Researcher: The target is a cupin domain protein from Porphyromonadaceae, with this sequence: MLGQEISEFGHILSNDQLSVVHVDLPKGKKIAPHDHKGQDIFFSVVKGQVKATLNESEEHTLSPGTLLRFDGDVFIGIEALVDSEFFVYLINL

The starting nanobody is: QLQLVESGGGLVQAGGSMRLSCAASRNDGINEMGWHRQAPGKQRELVAKIEDDEPTYADSVKGRFTISRDNTKNTVYLQMNSLKVEDTAVYYCAAGDYLHFKIYWGQGTQVTVSS

Computed backbone of the complex, before any changes:
Amino acid sequence: MLGQEISEFGHILSNDQLSVVHVDLPKGKKIAPHDHKGQDIFFSVVKGQVKATLNESEEHTLSPGTLLRFDGDVFIGIEALVDSEFFVYLINL
Amino acid sequence: QLQLVESGGGLVQAGGSMRLSCAASRNDGINEMGWHRQAPGKQRELVAKIEDDEPTYADSVKGRFTISRDNTKNTVYLQMNSLKVEDTAVYYCAAGDYLHFKIYWGQGTQVTVSS
């Protein structure tokens, strides 16, 4: 098959070029600030709404259809404002 | 740092069986463990993973491979039965903290299936 459909949660693709993570985050759940040195990060909400906080100060309220990109030296924290699902793409530099 | 120690690879005849083991140095923050493989000239692909005793398998190995986890030893096992030449690859143990988008890799172990 030329195409691969992947809908599971977790680390769904990982190779020398990138990692892709599919996350299910219940309303009110938080992910503490952390970084991803050596990577370029693309964050895409599929369902719901999250608040992303960069370096514990710059806030972004993200909904489906908006992509957030940040350098892996930046600390990212996340709070689900409602039940949310998102993809994270981590590009190896 | 998390260390993953793989064992069990080698040479086996088609139709044979092999068991891989992977021990993790810790399990705090680790919510999934599994195996990926990379055949020559191909990209690394998921073979099997287990999260909270729920296994997931690639279609190409369903019914032939079984993943299991011993939480008391921080160890994951891959039982590979009915091996085919196309199963020949380097097999990598992986452990993930998917809520922090981090994955840890072992060094890989070669599995060679001869006809």
């Amino acid at each position: 098959m030329l195409g691969q459909e992947i809908s599971e949660f977790g680390h769904i693709l990982s190779n020398d070029q990138l990692s892709v993570v599919h996350v299910d985050l219940p309303k009110g759940k938080k992910i503490a600030p952390h970084d991803h040195k050596g990577q370029d990060i693309f964050f895409s909400v599929v369902k719901g709404q999250v608040k992303a906080t960069l370096n514990e100060s710059e806030e972004h309220t993200l909904s489906p259809g908006t992509l957030l990109r940040f350098d892996g030296d930046v600390f990212i924290g996340i709070e689900a404002l409602v039940d949310s699902e998102f993809f994270v793409y981590l590009i190896n530099l | 740092q998390l260390q993953l120690v793989e064992s069990g690879g080698g040479l086996v005849q088609a139709g044979g069986s092999m068991r891989l083991s992977c021990a993790a140095s810790r399990n705090d923050g680790i919510n999934e463990m599994g195996w990926h493989r990379q055949a020559p000239g191909k990209q690394r692909e998921l073979v099997a993973k287990i999260e909270d005793d729920e296994p997931t398998y690639a279609d190409s190995v369903k019914g032939r491979f079984t993943i299991s986890r011993d939480n008391t030893k921080n160890t994951v096992y891959l039982q590979m039965n009915s091996l085919k030449v196309e199963d020949t690859a380097v097999y990598y143990c992986a452990a993930g903290d998917y809520l922090h988008f981090k994955i840890y890799w072992g060094q890989g172990t070669q599995v060679t299936v001869s006809s």

Modeller: None of these binders has been made or tested, so every structure and outcome here is a prediction.

Researcher: With each chain numbered sequentially, the first round is Asp97Thr, in the binder's CDR3. How does it fare?

Modeller: It is predicted to be harmful. The edit trades a negative charge for a small neutral side chain, but neither version settles reliably on the target, so there are no contacts to explain the drop. The starting design remains the current lead.

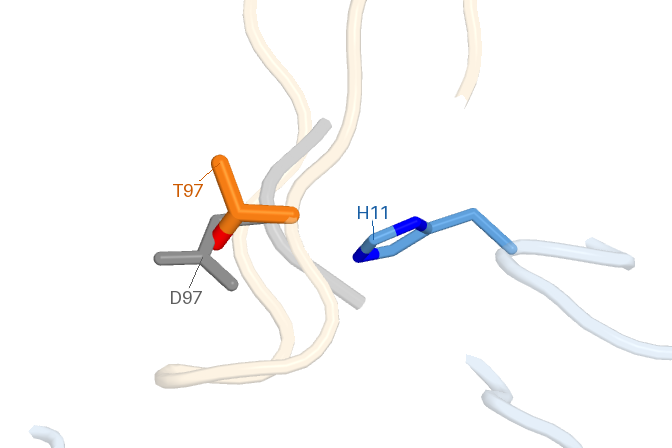
Asp97Thr near target His11, with the old side chain in gray, the new one in orange and the target in blue. The close-ups each come from a single predicted structure, whose polar contacts are dashed; only those that persist from model to model count as bonds in the text.

Researcher: What about Glu32Asn, in CDR1?

Modeller: That too is predicted to be harmful. Asparagine is shorter than glutamate and uncharged, but the binder's placement is uncertain with either, so the cause is unclear.

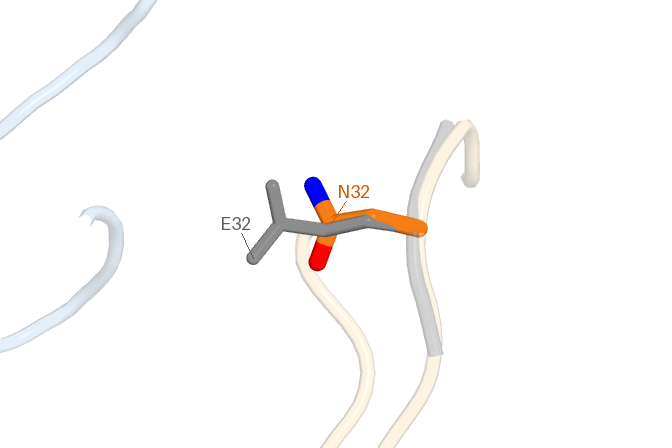
Glu32Asn, with the old binder laid onto the new pose and no target residue near enough to draw.

Researcher: And Phe101Trp, in CDR3?

Modeller: This edit is predicted to be very helpful, and the variant becomes the current lead. The binder now takes a well-defined position, with Trp101 against target Val21, Ile31, His34, His36, Phe43, Ile76, Ile78, Phe86, Val88 and Leu90. Most are hydrophobic residues on strands, which suggests a pocket that the larger indole ring fills better than phenylalanine can.

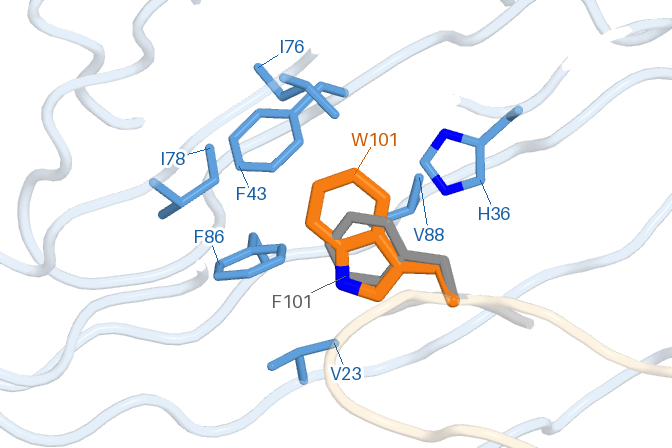
Phe101Trp among target Val23, His36, Phe43, Ile76, Ile78, Phe86 and Val88.

Researcher: With Trp101 in place, what does Lys102Leu do next door?

Modeller: It is predicted to be harmless, with no real gain, so lysine stays. Leucine keeps the backbone hydrogen bond to target His11 but gives up lysine's bond to the backbone of target Asp35 and its contact with His36. Binder Glu32 gains a hydrogen bond to target His11, which may offset those losses.

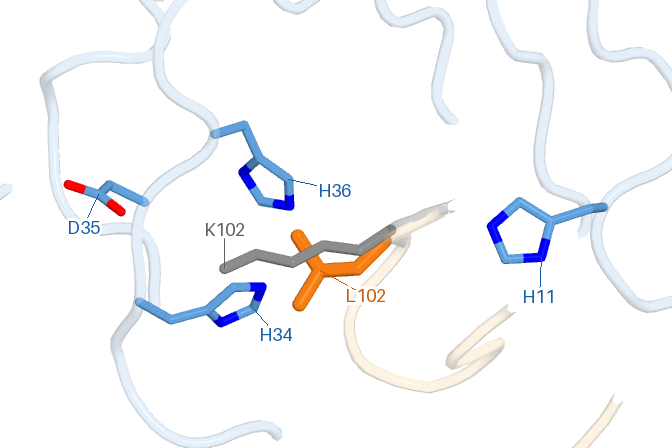
Lys102Leu beside target His11, His34, Asp35 and His36.

Researcher: How does Lys49Asn, in CDR2, turn out?

Modeller: The prediction is that it is harmful. Lys49 only grazes target His11, and the shorter asparagine makes no lasting contact with the target. So small a change in contacts does not account for the result.

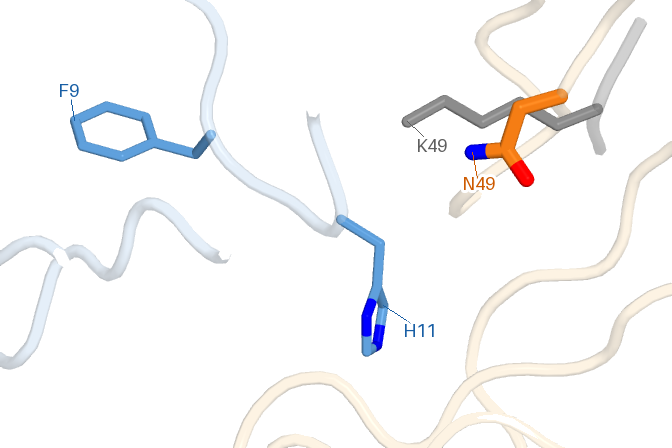
Lys49Asn near target Phe9 and His11.

Researcher: Back in CDR3, what comes of Tyr98Phe?

Modeller: Removing the hydroxyl is predicted to be harmful. Tyr98 lies against target Phe9, Gly10, Val21 and Val23 and hydrogen-bonds to the backbone of Asp24. Phenylalanine keeps the packing and adds target His22, but cannot make that bond, and binder Trp105 also loses touch with target Ser14. Either loss could matter in this setting.

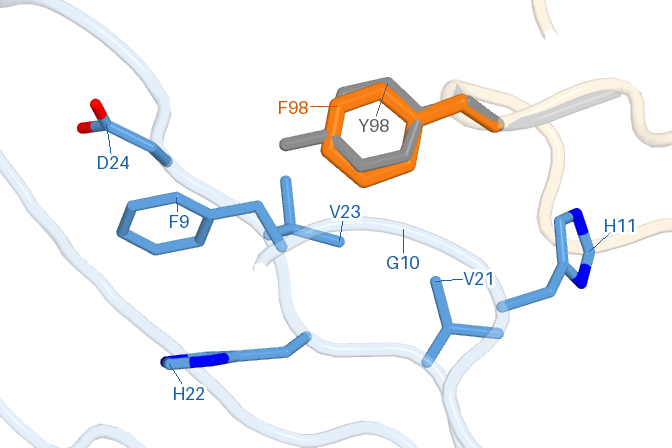
Tyr98Phe with target Phe9 to His11 and Val21 to Asp24.

Researcher: What happens with Trp101Met?

Modeller: It is predicted to be very harmful. Tryptophan's broad contact with the target's hydrophobic pocket gives way to a binder with no dependable placement. Methionine is hydrophobic too, but it is slim and flexible, and probably cannot stand in for a wide, rigid ring.

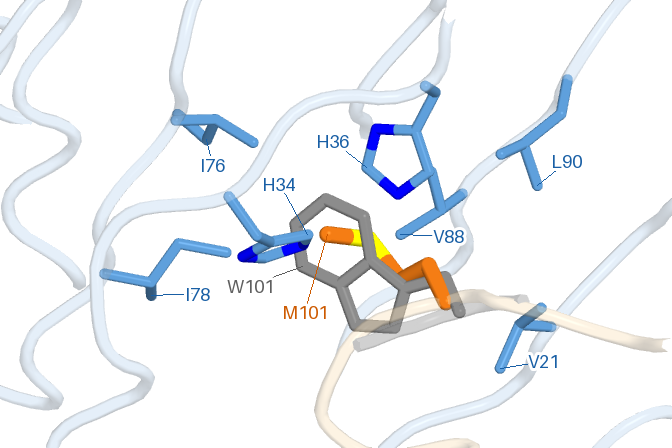
Trp101Met among target Val21, His34, His36, Ile76, Ile78, Val88 and Leu90.

Researcher: And Gly96Lys, also in CDR3?

Modeller: This round is also predicted to be very harmful. Gly96 just brushes target His11, and with lysine there the complex is no longer well defined. There may be no room for a long charged side chain, or the loop may need glycine's backbone freedom.

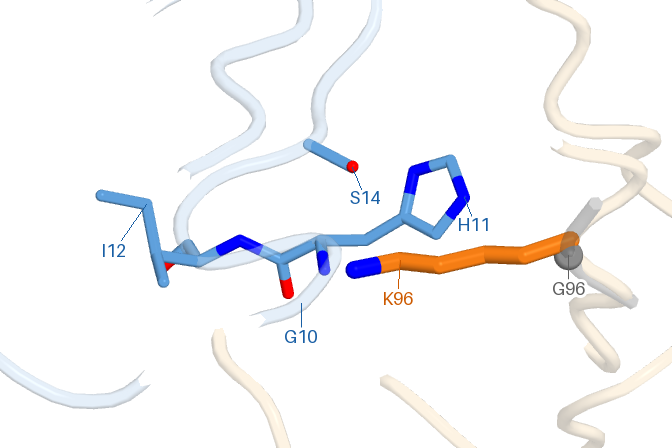
Gly96Lys laid onto the earlier design's pose, near target Gly10, His11, Ile12 and Ser14.

Researcher: How does Glu32Gln compare with the current lead?

Modeller: It is predicted to be harmful. Glu32 rests against target His11, whereas glutamine hardly meets it. The two side chains are nearly the same size, so the likely difference is that a negatively charged carboxylate suits this histidine better than a neutral amide.

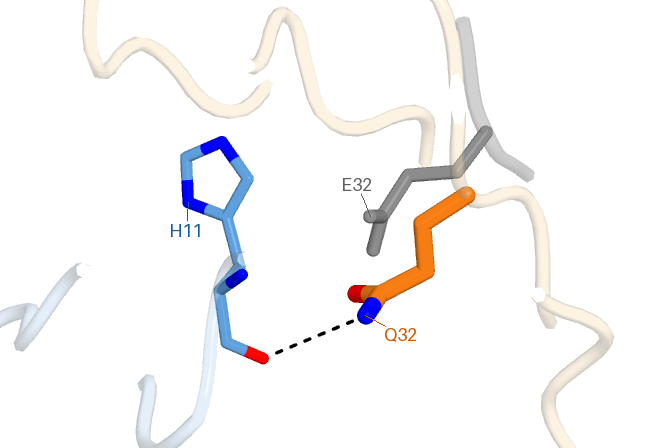
Glu32Gln beside target His11.

Researcher: What does Lys49Tyr do?

Modeller: Tyrosine here is predicted to be harmful. Lysine's faint contact with target His11 disappears and the ring finds no stable partner, although binder Glu32 gains a hydrogen bond to that histidine. As with asparagine at this position, the contacts leave the decline unexplained.

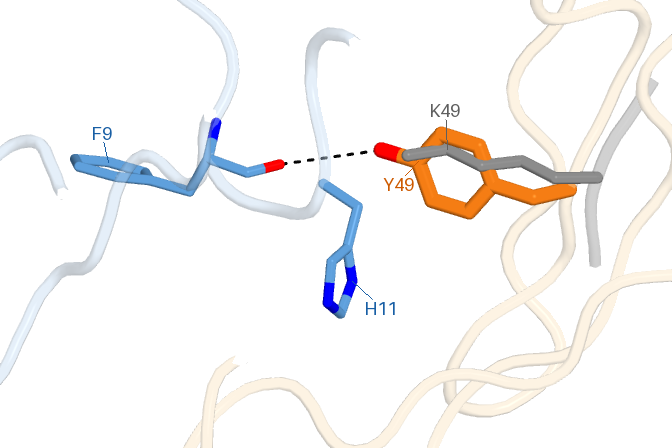
Lys49Tyr near target Phe9 and His11.

Researcher: Staying in CDR2, what about Glu51Leu?

Modeller: It is predicted to be helpful, and it joins Trp101 in the current lead. Glu51 has no persistent contact, while leucine sits against target Phe9, a good match of an aliphatic side chain to an aromatic ring. Binder Glu32 now touches target Gly10 and hydrogen-bonds to His11, and binder Lys49 bonds to the backbone of target Phe9. In exchange, binder Tyr98 loses target Phe9 and its bond to Asp24, and Trp101 loses target Ile31. The closer fit along target Phe9 to His11 seems to outweigh those losses.

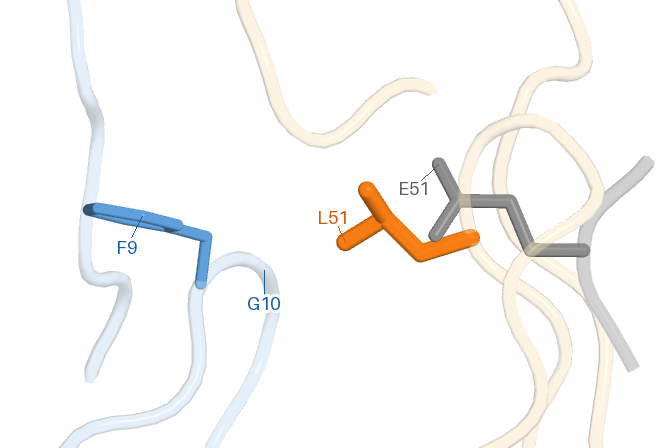
Glu51Leu beside target Phe9 and Gly10.

Researcher: On that background, how does Trp101Leu fare?

Modeller: It is predicted to be very harmful. Leucine still reaches target Val21, His36, Val88 and Leu90, but not Phe43, Ile76, Ile78 or Phe86. Binder Lys102 also comes away from target His36. The smaller side chain apparently leaves much of the pocket unfilled.

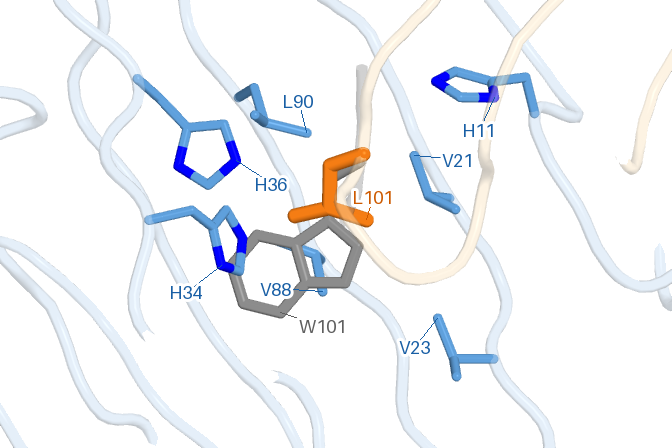
Trp101Leu with target His11, Val21, Val23, His34, His36, Val88 and Leu90.

Researcher: And Leu51Met?

Modeller: That swap is predicted to be harmless, leaving things about level, and leucine is kept. Methionine lies against target Phe9 as leucine does, and binder Lys102 picks up a backbone hydrogen bond to target His11. Either hydrophobic side chain seems able to cover this ring.

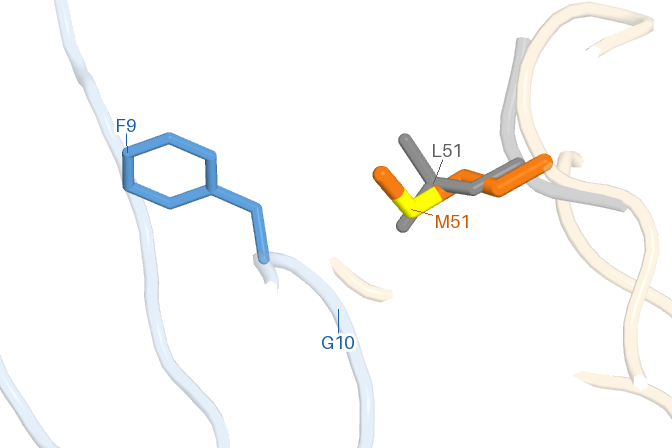
Leu51Met beside target Phe9 and Gly10.

Researcher: What does Glu32Asn do when made in the current lead?

Modeller: Here it is predicted to be very harmful. Glu32 contacts target Gly10 and His11, with hydrogen bonds to both the backbone and the side chain of the histidine. With asparagine, the binder's position becomes uncertain altogether. A shorter, neutral side chain probably cannot sustain those bonds.

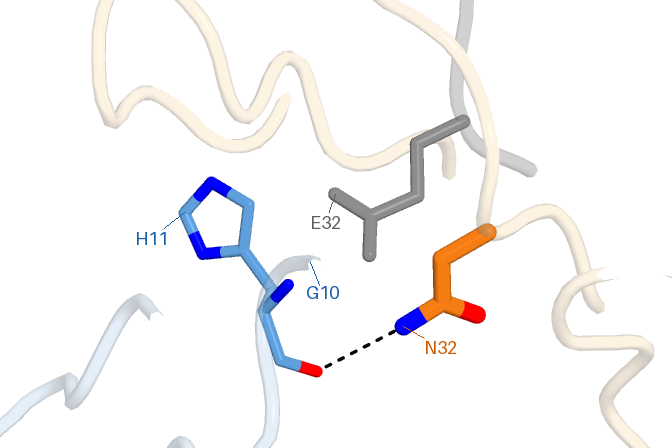
Glu32Asn near target Gly10 and His11.

Researcher: What comes of Lys49Gly?

Modeller: Removing the side chain is predicted to be harmless but no improvement, so Lys49 stays. Its hydrogen bonds to the backbone of target Phe9 and His11 vanish. Meanwhile binder Tyr98 regains target Phe9 and the bond to Asp24, and binder Leu99 takes over from His100 against target Ile31. These shifts may compensate, though they do not show why glycine is tolerated when asparagine and tyrosine set back the earlier lead.

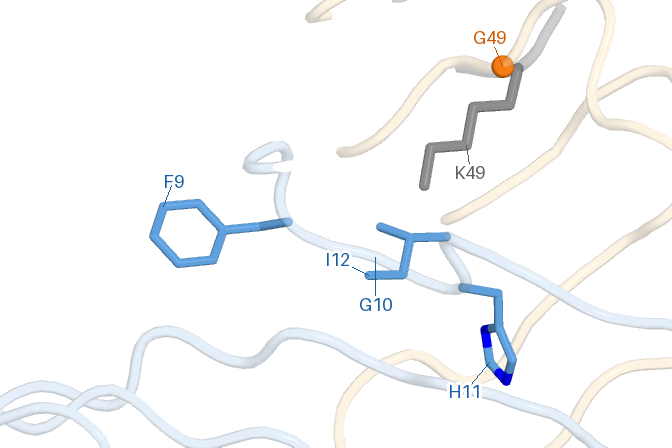
Lys49Gly near target Phe9, Gly10, His11 and Ile12.

Researcher: How about Trp101Tyr?

Modeller: Tyrosine is predicted to be very harmful. It keeps target Val21, His36, Phe86, Val88 and Leu90 and adds His34, but misses Phe43, Ile76 and Ile78. Binder His100 loses its backbone hydrogen bond to target His34, and Lys102 its contact with target His36. New contacts from binder Tyr98 to target Val21 and binder Leu99 to target Ile31 do not make up the difference. Taken with phenylalanine, methionine and leucine, this suggests that the pocket needs the size and shape of an indole.

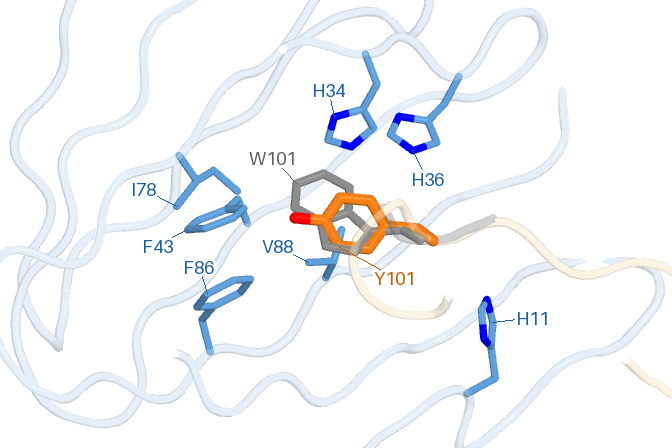
Trp101Tyr with target His11, His34, His36, Phe43, Ile78, Phe86 and Val88.

Researcher: What is the effect of Glu32Thr?

Modeller: It is predicted to be very harmful. Threonine only skims target Gly10 and His11, without glutamate's hydrogen bonds. Binder Lys49 also loses its bonds to the target backbone, and binder Thr56 leaves target Glu8. Binder Leu51 reaches that glutamate instead, and binder Asp97 and Lys102 gain backbone bonds to target His11, but this falls short. Alongside glutamine and asparagine, the result implies that position 32 needs both reach and charge.

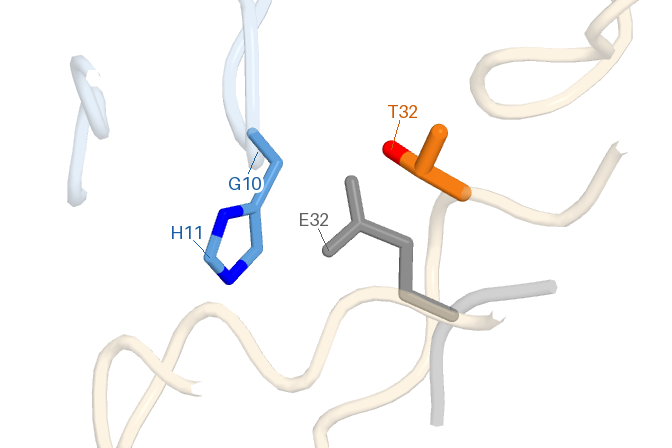
Glu32Thr near target Gly10 and His11.

Researcher: And Tyr98Val?

Modeller: It is predicted to be helpful and is carried forward. In the current lead, Tyr98 touches only target Gly10 and Val23. Valine keeps Gly10 and drops Val23, while binder Lys102 gains a backbone hydrogen bond to target His11. Unlike in the phenylalanine round, there is no bond to target Asp24 to lose. A compact side chain may let the loop settle better than a ring lacking that bond, though the contacts do not establish this.

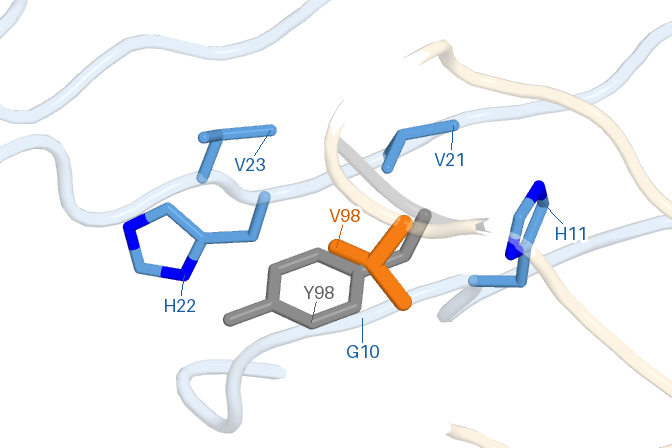
Tyr98Val with target Gly10, His11, Val21, His22 and Val23.

Researcher: Which design is best overall?

Modeller: The one with Glu51Leu + Tyr98Val + Phe101Trp, a combination predicted to be very helpful relative to the start. Its sequence is: QLQLVESGGGLVQAGGSMRLSCAASRNDGINEMGWHRQAPGKQRELVAKILDDEPTYADSVKGRFTISRDNTKNTVYLQMNSLKVEDTAVYYCAAGDVLHWKIYWGQGTQVTVSS

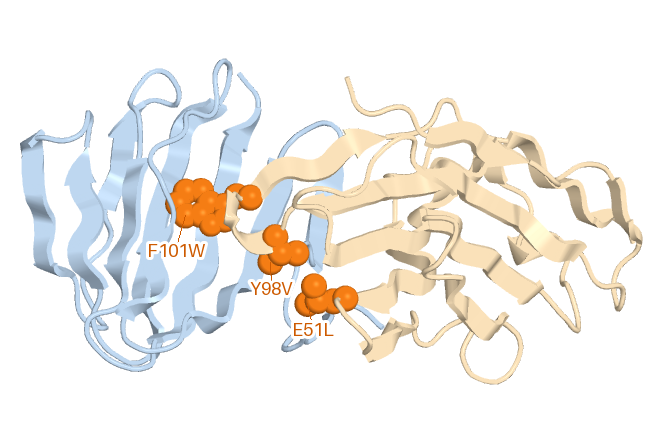
The whole final complex, with the target in pale blue, the binder in pale orange and the side chains that differ from the start as orange spheres.

Researcher: So what does this target want from a binder?

Modeller: Above all, the predictions favor tryptophan at binder position 101, filling the pocket lined by target Val21, His36, Phe43, Ile76, Ile78, Phe86, Val88 and Leu90. Its neighbors His100 and Lys102 add hydrogen bonds to the target loop from His34 to His36, though leucine is tolerated at 102.

They also favor a close fit along target Phe9 to His11. On the binder, that means glutamate at 32 to hydrogen-bond with the histidine, and leucine or methionine at 51 against the phenylalanine. With Leu51 present, valine is preferred to tyrosine at 98, beside target Gly10. Position 49 is less clear: lysine bonds to the target backbone, yet glycine does about as well once Leu51 is in place.

The predictions argue against smaller side chains at 101, even aromatic or hydrophobic ones, and against shorter or neutral ones at 32. In the background where each appears, they also disfavor lysine in place of Gly96, phenylalanine at 98, and asparagine or tyrosine at 49.